A minibinder against a PTS EIIB type-4 domain-containing protein from Bacilli

Target sequence: MAIELIRIDDRLIHGQVVTTWVKQKGIEQILIINDSITNDPVQKSVFDMMAPQDVIVRTFGVEQFAEIYQKTAIKRKTLLLLTNPVDVETLLNGGVHFNYLNLGGMKFTSTRTRYTRAISLNEREKQALVNISNKGVKVSVQMIPSDKETHISELIEGEG

Starting binder, 80 residues: MYPESDDMLGLDMVKEIAKVNPDGKKSFEDLLAQFQPDFLATAKDLGFGELSDEEVFRRTRRALRRLYRMYLKYRARNLQ

Here is the predicted structure of the unmutated complex.
């Protein structure tokens, strides 16, 4: 399977964080899976304009990608990049197969609870991660490849 | 092979250009002045604000020139 990593980062492509994963995993393309971005010609164009050198960046809607996945073999080494775990759960329920999910970053907002410096979640986002984990997906918190992996259960277990 | 056609990425923006330049009277520089603020603001909103304004300007100018050439072809085939 050419999908090398599925990552949640609500800042998408920022700083050297994505570049580090791209290099470590040998990523050839980044697929941004997001309904808002794919329906906005300016945002789509900016991601294309600002793509890391030698990496293809494309955007798709969530349901759109689930359909493409069923019809098309992905051959390039691919990073799937999403902004929230609810959309990841939708992909999983739509038949996109994966056994690992990287939770890279969810910024703090007034509607989210902070669990770590990099991870803040509201109740719906938390429930989506629980649901994904209950379906046998390993959910690991890790900002960059050199960081220690922390399983999501270590952050949210024992909370109610 | 995954769907990665430049036509899909460019066509939406070419249609935006056609909406603001239906008669083809705006120059490339007119279109640049119109779209560049949007591109710069959007780049910052999407997390590219760490690039210098000059680098963002160079990339957006280059991309818009490519889109403008595509727009001219699109207009020739579809409008006049």
């Amino acid at each position: 399977m050419a999908i090398e990593l599925i990552r949640i980062d609500d800042r998408l492509i920022h700083g050297q964080v994505v570049t580090t994963w791209v290099k470590q995993k040998g990523i050839e393309q980044i697929l941004i899976i997001n309904d808002s971005i794919t329906n906005d010609p300016v945002q789509k164009s900016v991601f294309d304009m600002m793509a890391p050198q030698d990496v293809i960046v494309r955007t798709f809607g969530v349901e759109q990608f689930a359909e493409i996945y069923q019809k098309t073999a992905i051959k390039r080494k691919t990073l799937l990049l999403l902004t929230n775990p609810v959309d990841v759960e939708t992909l999983l329920n739509g038949g996109v197969h994966f056994n690992y999910l990287n939770l890279g970053g969810m910024k703090f907002t007034s509607t989210r609870t902070r669990y770590t410096r990099a991870i803040s979640l509201n109740e719906r986002e938390k429930q989506a991660l629980v649901n994904i984990s209950n379906k046998g997906v390993k959910v690991s918190v890790q900002m960059i490849p050199s960081d220690k992996e922390t399983h999501i259960s270590e952050l949210i277990e024992g909370e109610g | 092979m995954y769907p990665e056609s430049d036509d899909m990425l460019g066509l939406d923006m070419v249609k935006e250009i056609a909406k603001v330049n239906p008669d083809g009277k705006k120059s490339f520089e007119d279109l640049l002045a119109q779209f560049q603020p949007d591109f710069l603001a959007t780049a910052k909103d999407l997390g590219f604000g760490e690039l210098s304004d000059e680098e963002v300007f160079r990339r957006t100018r280059r991309a818009l020139r490519r889109l403008y050439r595509m727009y001219l072809k699109y207009r020739a085939r579809n409008l006049q």

The site centres on a helical stretch of the target that displays the nonpolar side chains of Pro41, Val42, Val46, Phe47, Met49 and Met50. The starting binder meets it with three helices and a connecting loop, and forms salt bridges to target Lys44 and Asp48. All structures and binding outcomes here come from computation rather than experiment. Each candidate makes one swap in the reference, the best binder so far.

1. Glu4 to Gln neutralizes a residue in the binder's N-terminal loop that only grazes target Arg58. Bearing this swap, the binder is predicted to bind with about the same strength. Gln4 finds no lasting contact, which suggests that the charge here matters little. The starting binder remains the reference.

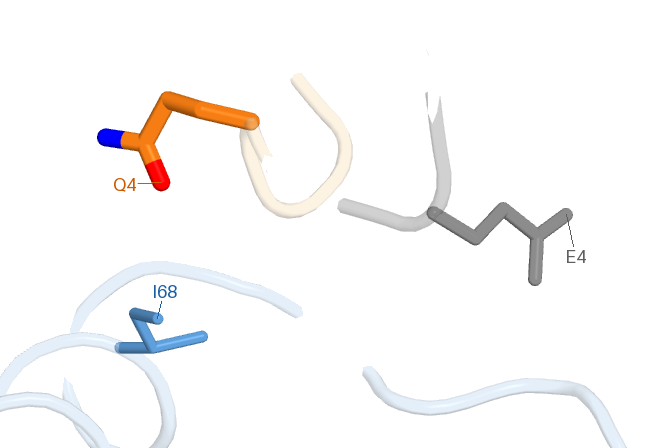
Binder Glu4 (gray) to Gln (orange), with target Ile68 in blue. These views use one predicted model apiece and draw its polar contacts as dashes; the discussion ignores those that don't recur across predictions.

2. Glu4 to Phe puts an aromatic ring in place of the same glutamate beside target Arg58. Relative to the reference, the swap makes the modelled interaction far stronger, and it is carried forward. Phe4 lies against target Leu31, Phe60, Ile68, Thr72 and Ile74, with backbone hydrogen bonds to Arg58 and Arg76. Binder Pro3 also reaches target Thr72, and binder Ser5 gains a backbone hydrogen bond to Arg58. Burial of the ring probably anchors the whole loop.

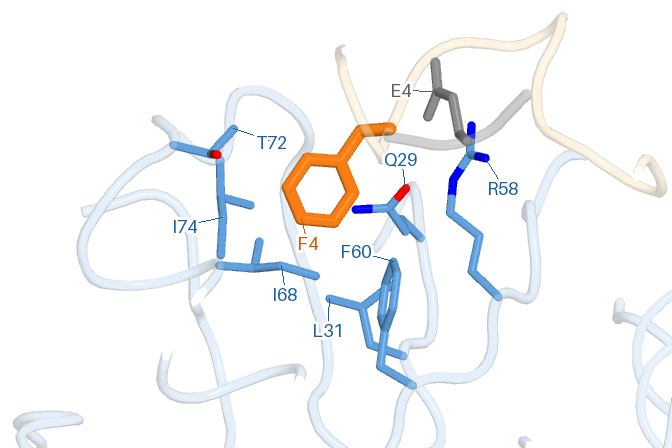
Glu4 to Phe, with target Leu31, Arg58, Phe60, Ile68, Thr72 and Ile74.

3. Leu51 to Phe alters a binder loop residue that brushes target Met50. In this candidate, predicted recognition is greatly improved, and it becomes the reference. The ring rests on Met50, replacing a contact from binder Val56. Binder Phe39 adds target Ser45 and Val46, and binder Arg59 hydrogen-bonds to the backbone of target Met49. Aromatic rings pair well with methionine, which may settle the neighbouring helices.

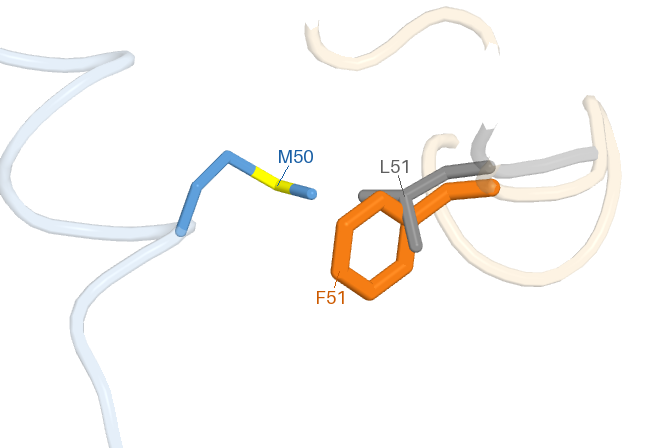
Leu51 to Phe, with target Met50.

4. Phe4 to Val shrinks the side chain lying against target Leu31, Arg58, Phe60, Ile68, Thr72 and Ile74. The complex is expected to be far looser, so Phe4 stays. Val4 holds no stable contact, binder Pro3 leaves target Phe60 and Ile68, and binder Ser5 loses its hydrogen bond. Nonpolar character alone seems insufficient without the ring's reach.

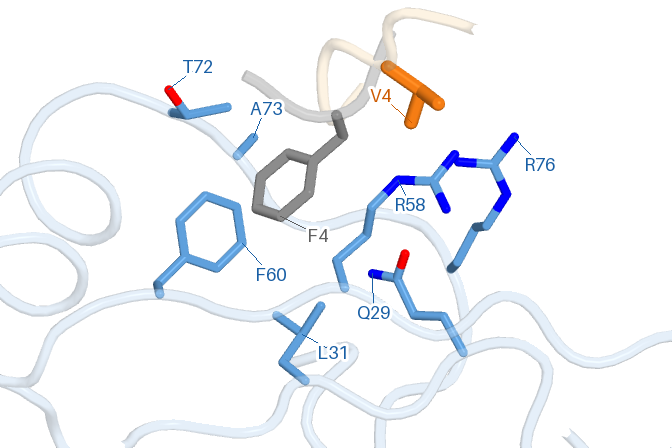
Phe4 to Val, with target Leu31, Arg58, Phe60 and Thr72 among the residues drawn.

5. Leu46 to Val shortens a residue of the binder's second helix that touches target Gln43, Val46 and Phe47. In the model, this candidate seems to bind much less strongly, and it is set aside. The valine misses target Val46, binder Thr42 loses target Val42, and binder Arg59 releases target Met49. Leucine's extra length apparently helps seat the helix.

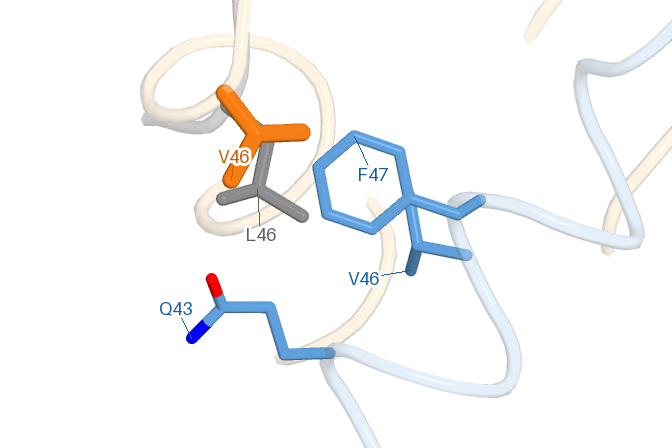
Binder Leu46 to Val, with target Gln43, Val46 and Phe47.

6. Pro3 to Lys replaces a loop residue resting on target Phe60, Ile68 and Thr72. This candidate is predicted to be a far weaker binder, and Pro3 is retained. Lys3 has no settled partner, and binder Phe4 and Ser5 lose their backbone hydrogen bonds to target Arg58. A flexible, charged residue probably suits neither the loop's shape nor this largely nonpolar patch.

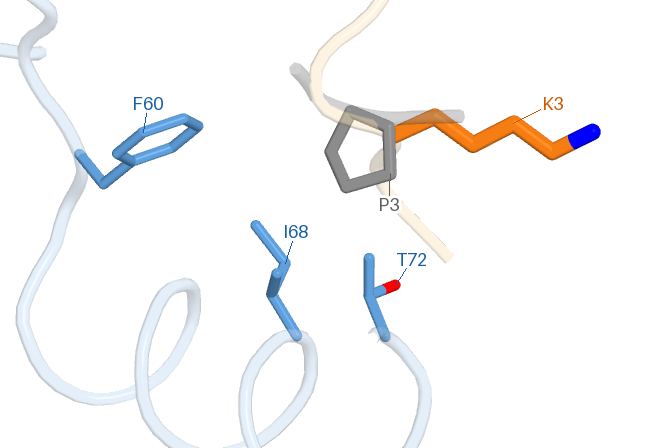
Pro3 to Lys, with target Phe60, Ile68 and Thr72.

7. Phe48 to Leu changes a loop residue that contacts target Ile13, Val46, Phe47 and Met50. With this swap, the binder is computed to bind far less strongly, and the reference stands. Leu48 keeps only Met50, suggesting that a broad ring is needed to span the patch.

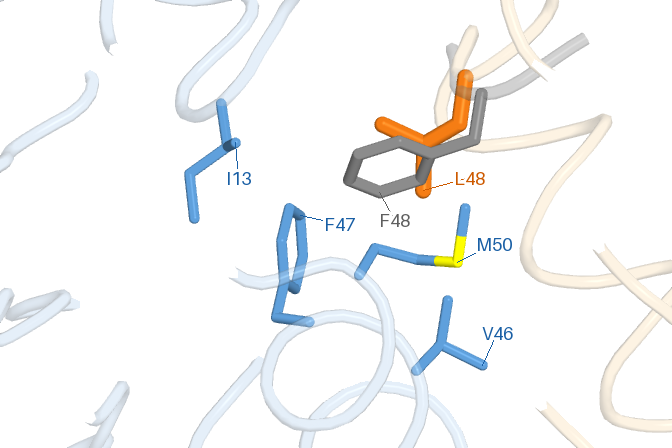
Phe48 to Leu, with target Ile13, Val46, Phe47 and Met50.

8. Asp12 to Leu replaces a residue of the binder's first helix that touches target Pro41 and forms a salt bridge with Lys44. The swap makes the predicted interaction far weaker and is dropped. No reliable binding arrangement emerges, so new contacts cannot be read. Loss of the charge pair is a plausible cause.

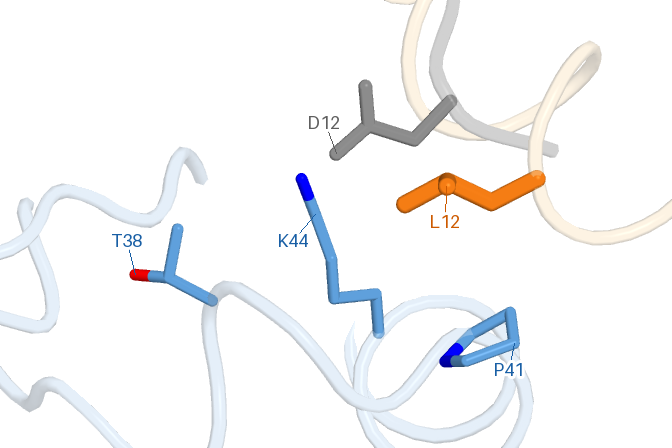
Asp12 to Leu, with target Thr38, Pro41 and Lys44.

9. Glu16 to Leu, a turn further along, alters another neighbour of target Pro41. Modelled recognition is poorer than in the reference, which keeps Glu16. Leu16 still touches Pro41 and binder Leu9 gains target Asp48, but binder Ser5 loses its hydrogen bond to target Arg58. The local contacts do not explain the decline.

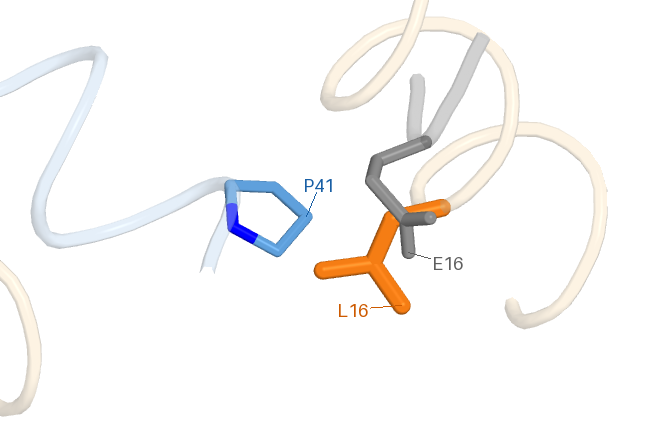
Glu16 to Leu, with target Pro41.

10. Pro3 to Phe enlarges the residue against target Phe60, Ile68 and Thr72. The complex is predicted to be much looser, and the swap is discarded. Phe3 keeps those partners and binder Glu50 gains target Gly15. However, binder Tyr2 and Phe4 leave Thr72, and Phe4 loses its hydrogen bond to target Arg58. Since lysine also costs this bond, proline's compact, rigid ring probably positions the loop.

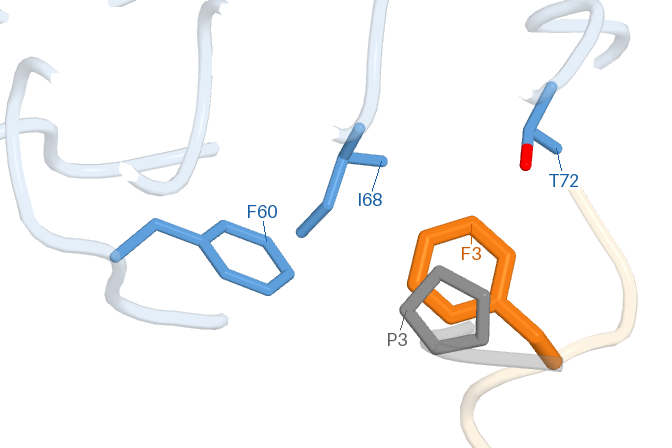
Pro3 to Phe, with target Phe60, Ile68 and Thr72.

11. Tyr2 to Asn puts a small amide in place of a ring lying on target Thr72. By prediction, this candidate appears to bind more strongly, and it becomes the reference. Asn2 only skims Thr72, but binder Pro3 gains a backbone hydrogen bond to target Arg58. The smaller side chain may let the loop's backbone fit more closely.

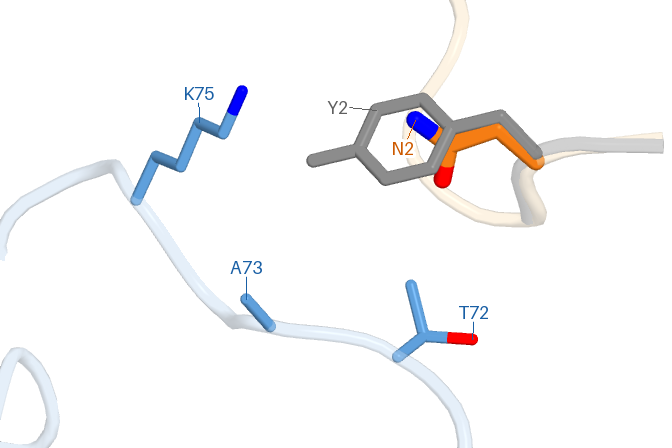
Tyr2 to Asn, with target Thr72, Ala73 and Lys75.

12. Leu9 to Thr introduces a hydroxyl where the binder's loop leans on target Ile56 and Arg58. This candidate is a weaker binder in the model, so Leu9 stays. Thr9 hydrogen-bonds to Arg58 and binder Asp6 forms a salt bridge with it, but binder Pro3 and Ser5 lose their backbone bonds there. The new polar contacts apparently do not repay the lost packing and backbone bonds.

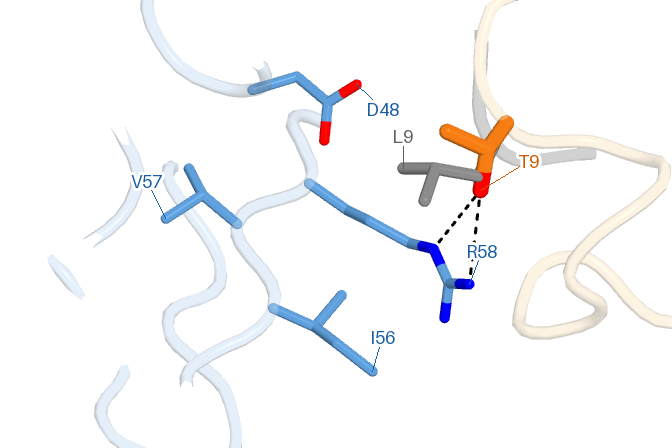
Leu9 to Thr, with target Asp48, Ile56, Val57 and Arg58.

13. Val56 to Glu adds a charge to the binder's third helix, at a position in slight contact with target Met49 and Met50. Bearing it, the binder is expected to bind far less strongly, and Val56 is kept. The model yields no dependable complex. One possible reason is the cost of shielding a carboxylate from water beside the methionines.

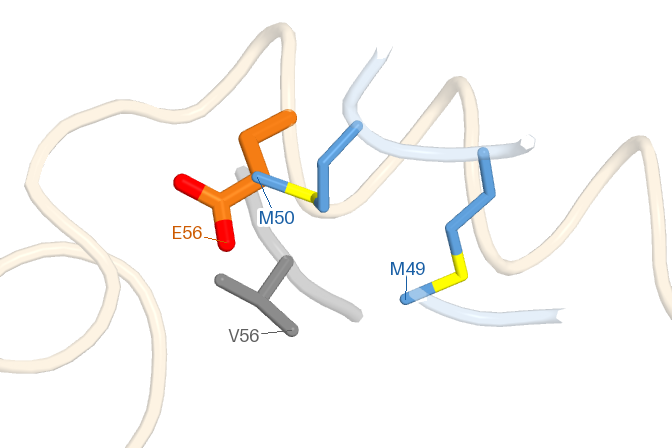
Val56 to Glu, laid onto the reference's pose, with target Met49 and Met50.

14. Asp12 to Leu is now made in the reference carrying Asn2, where the aspartate touches target Pro41 and Lys44 and pairs with the lysine's charge. The swap makes the computed interaction far weaker and is not adopted. Leu12 retains only Pro41. Despite gains elsewhere, including a salt bridge from binder Asp6 to target Arg58, binder Pro3 and Phe4 lose their backbone bonds to that arginine. Both Leu12 candidates point to a need for the Lys44 salt bridge.

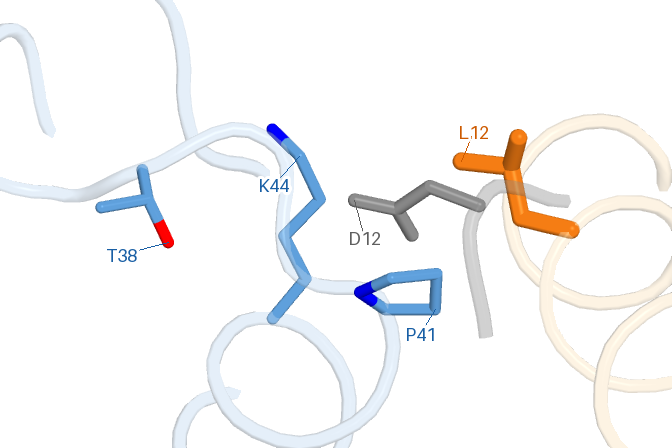
Asp12 to Leu, with target Thr38, Pro41 and Lys44.

15. Phe48 to Ile places a branched aliphatic side chain where the ring meets target Ile13, Val46, Phe47 and Met50. Predicted recognition is far poorer, and Phe48 remains. Ile48 touches only Met50, and, among other shifts, binder Leu46 loses target Gln43. Like leucine, isoleucine seems too small to cover this surface.

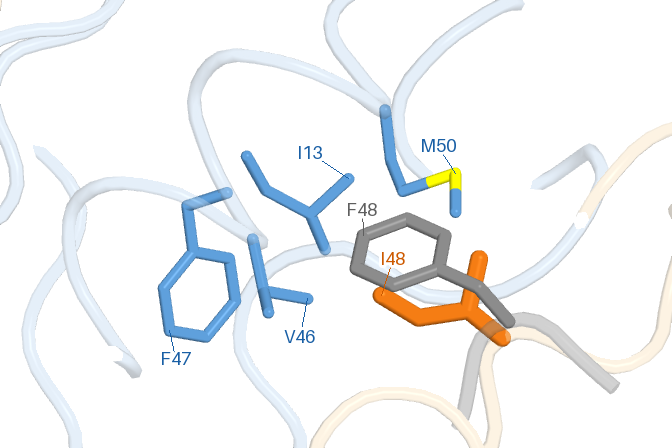
Phe48 to Ile, with target Ile13, Val46, Phe47 and Met50.

16. Arg59 to Ala trims a residue of the binder's third helix that lies along target Met49 and Met50 and hydrogen-bonds to the Met49 backbone. The complex is expected to be looser, so the reference is unchanged. Ala59 still touches Met49, and binder Asp6 pairs with target Arg58. Losing the hydrogen bond and the Met50 contact likely accounts for the difference.

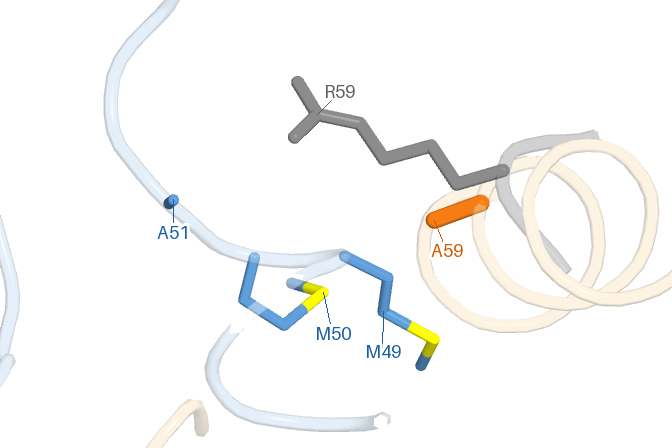
Arg59 to Ala, with target Met49, Met50 and Ala51.

17. Phe39 to Met puts a flexible chain in the binder's second helix, where the ring contacts target Val42, Ser45, Val46 and Met49. This candidate is predicted to be a much weaker binder and is set aside. Met39 reaches only Val46, and binder Arg59 no longer lies against target Met49. The flat, rigid ring probably covers this face of the target helix better.

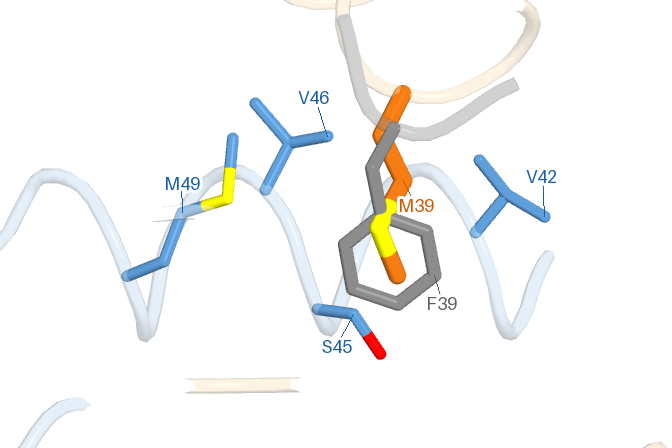
Phe39 to Met, with target Val42, Ser45, Val46 and Met49.

The best design combines Tyr2 to Asn, Glu4 to Phe and Leu51 to Phe. Its interface is modelled with confidence, and it is predicted to bind far better than the starting binder.

Final sequence: MNPFSDDMLGLDMVKEIAKVNPDGKKSFEDLLAQFQPDFLATAKDLGFGEFSDEEVFRRTRRALRRLYRMYLKYRARNLQ

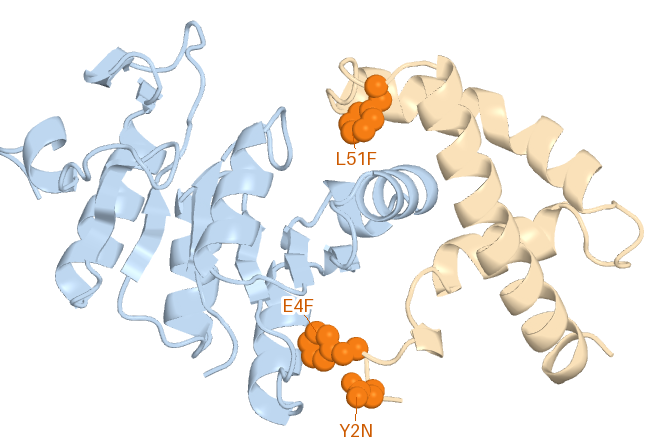
The final complex, with the target pale blue, the binder pale orange and the side chains that differ from the start as orange spheres.

Against this target, the predictions favor broad nonpolar cover of the stretch from Val42 to Met50. The binder supplies it with aromatic rings at positions 39, 48 and 51 and leucine at 46, while its Arg59 adds a hydrogen bond to the target backbone. They also favor a second anchor, binder Pro3 and Phe4, on the patch around target Phe60 and Ile68. A small polar residue at binder position 2 and leucine at 9 appear to support that loop's backbone bonds to target Arg58.

The favored binder keeps Asp12 opposite target Lys44 and, for less clear reasons, Glu16. The predictions argue against trading the rings at 4, 39 or 48 for aliphatic chains, shortening the residues at 9, 46 or 59, replacing the proline at 3, or placing a negative charge at 56 beside the target's methionines.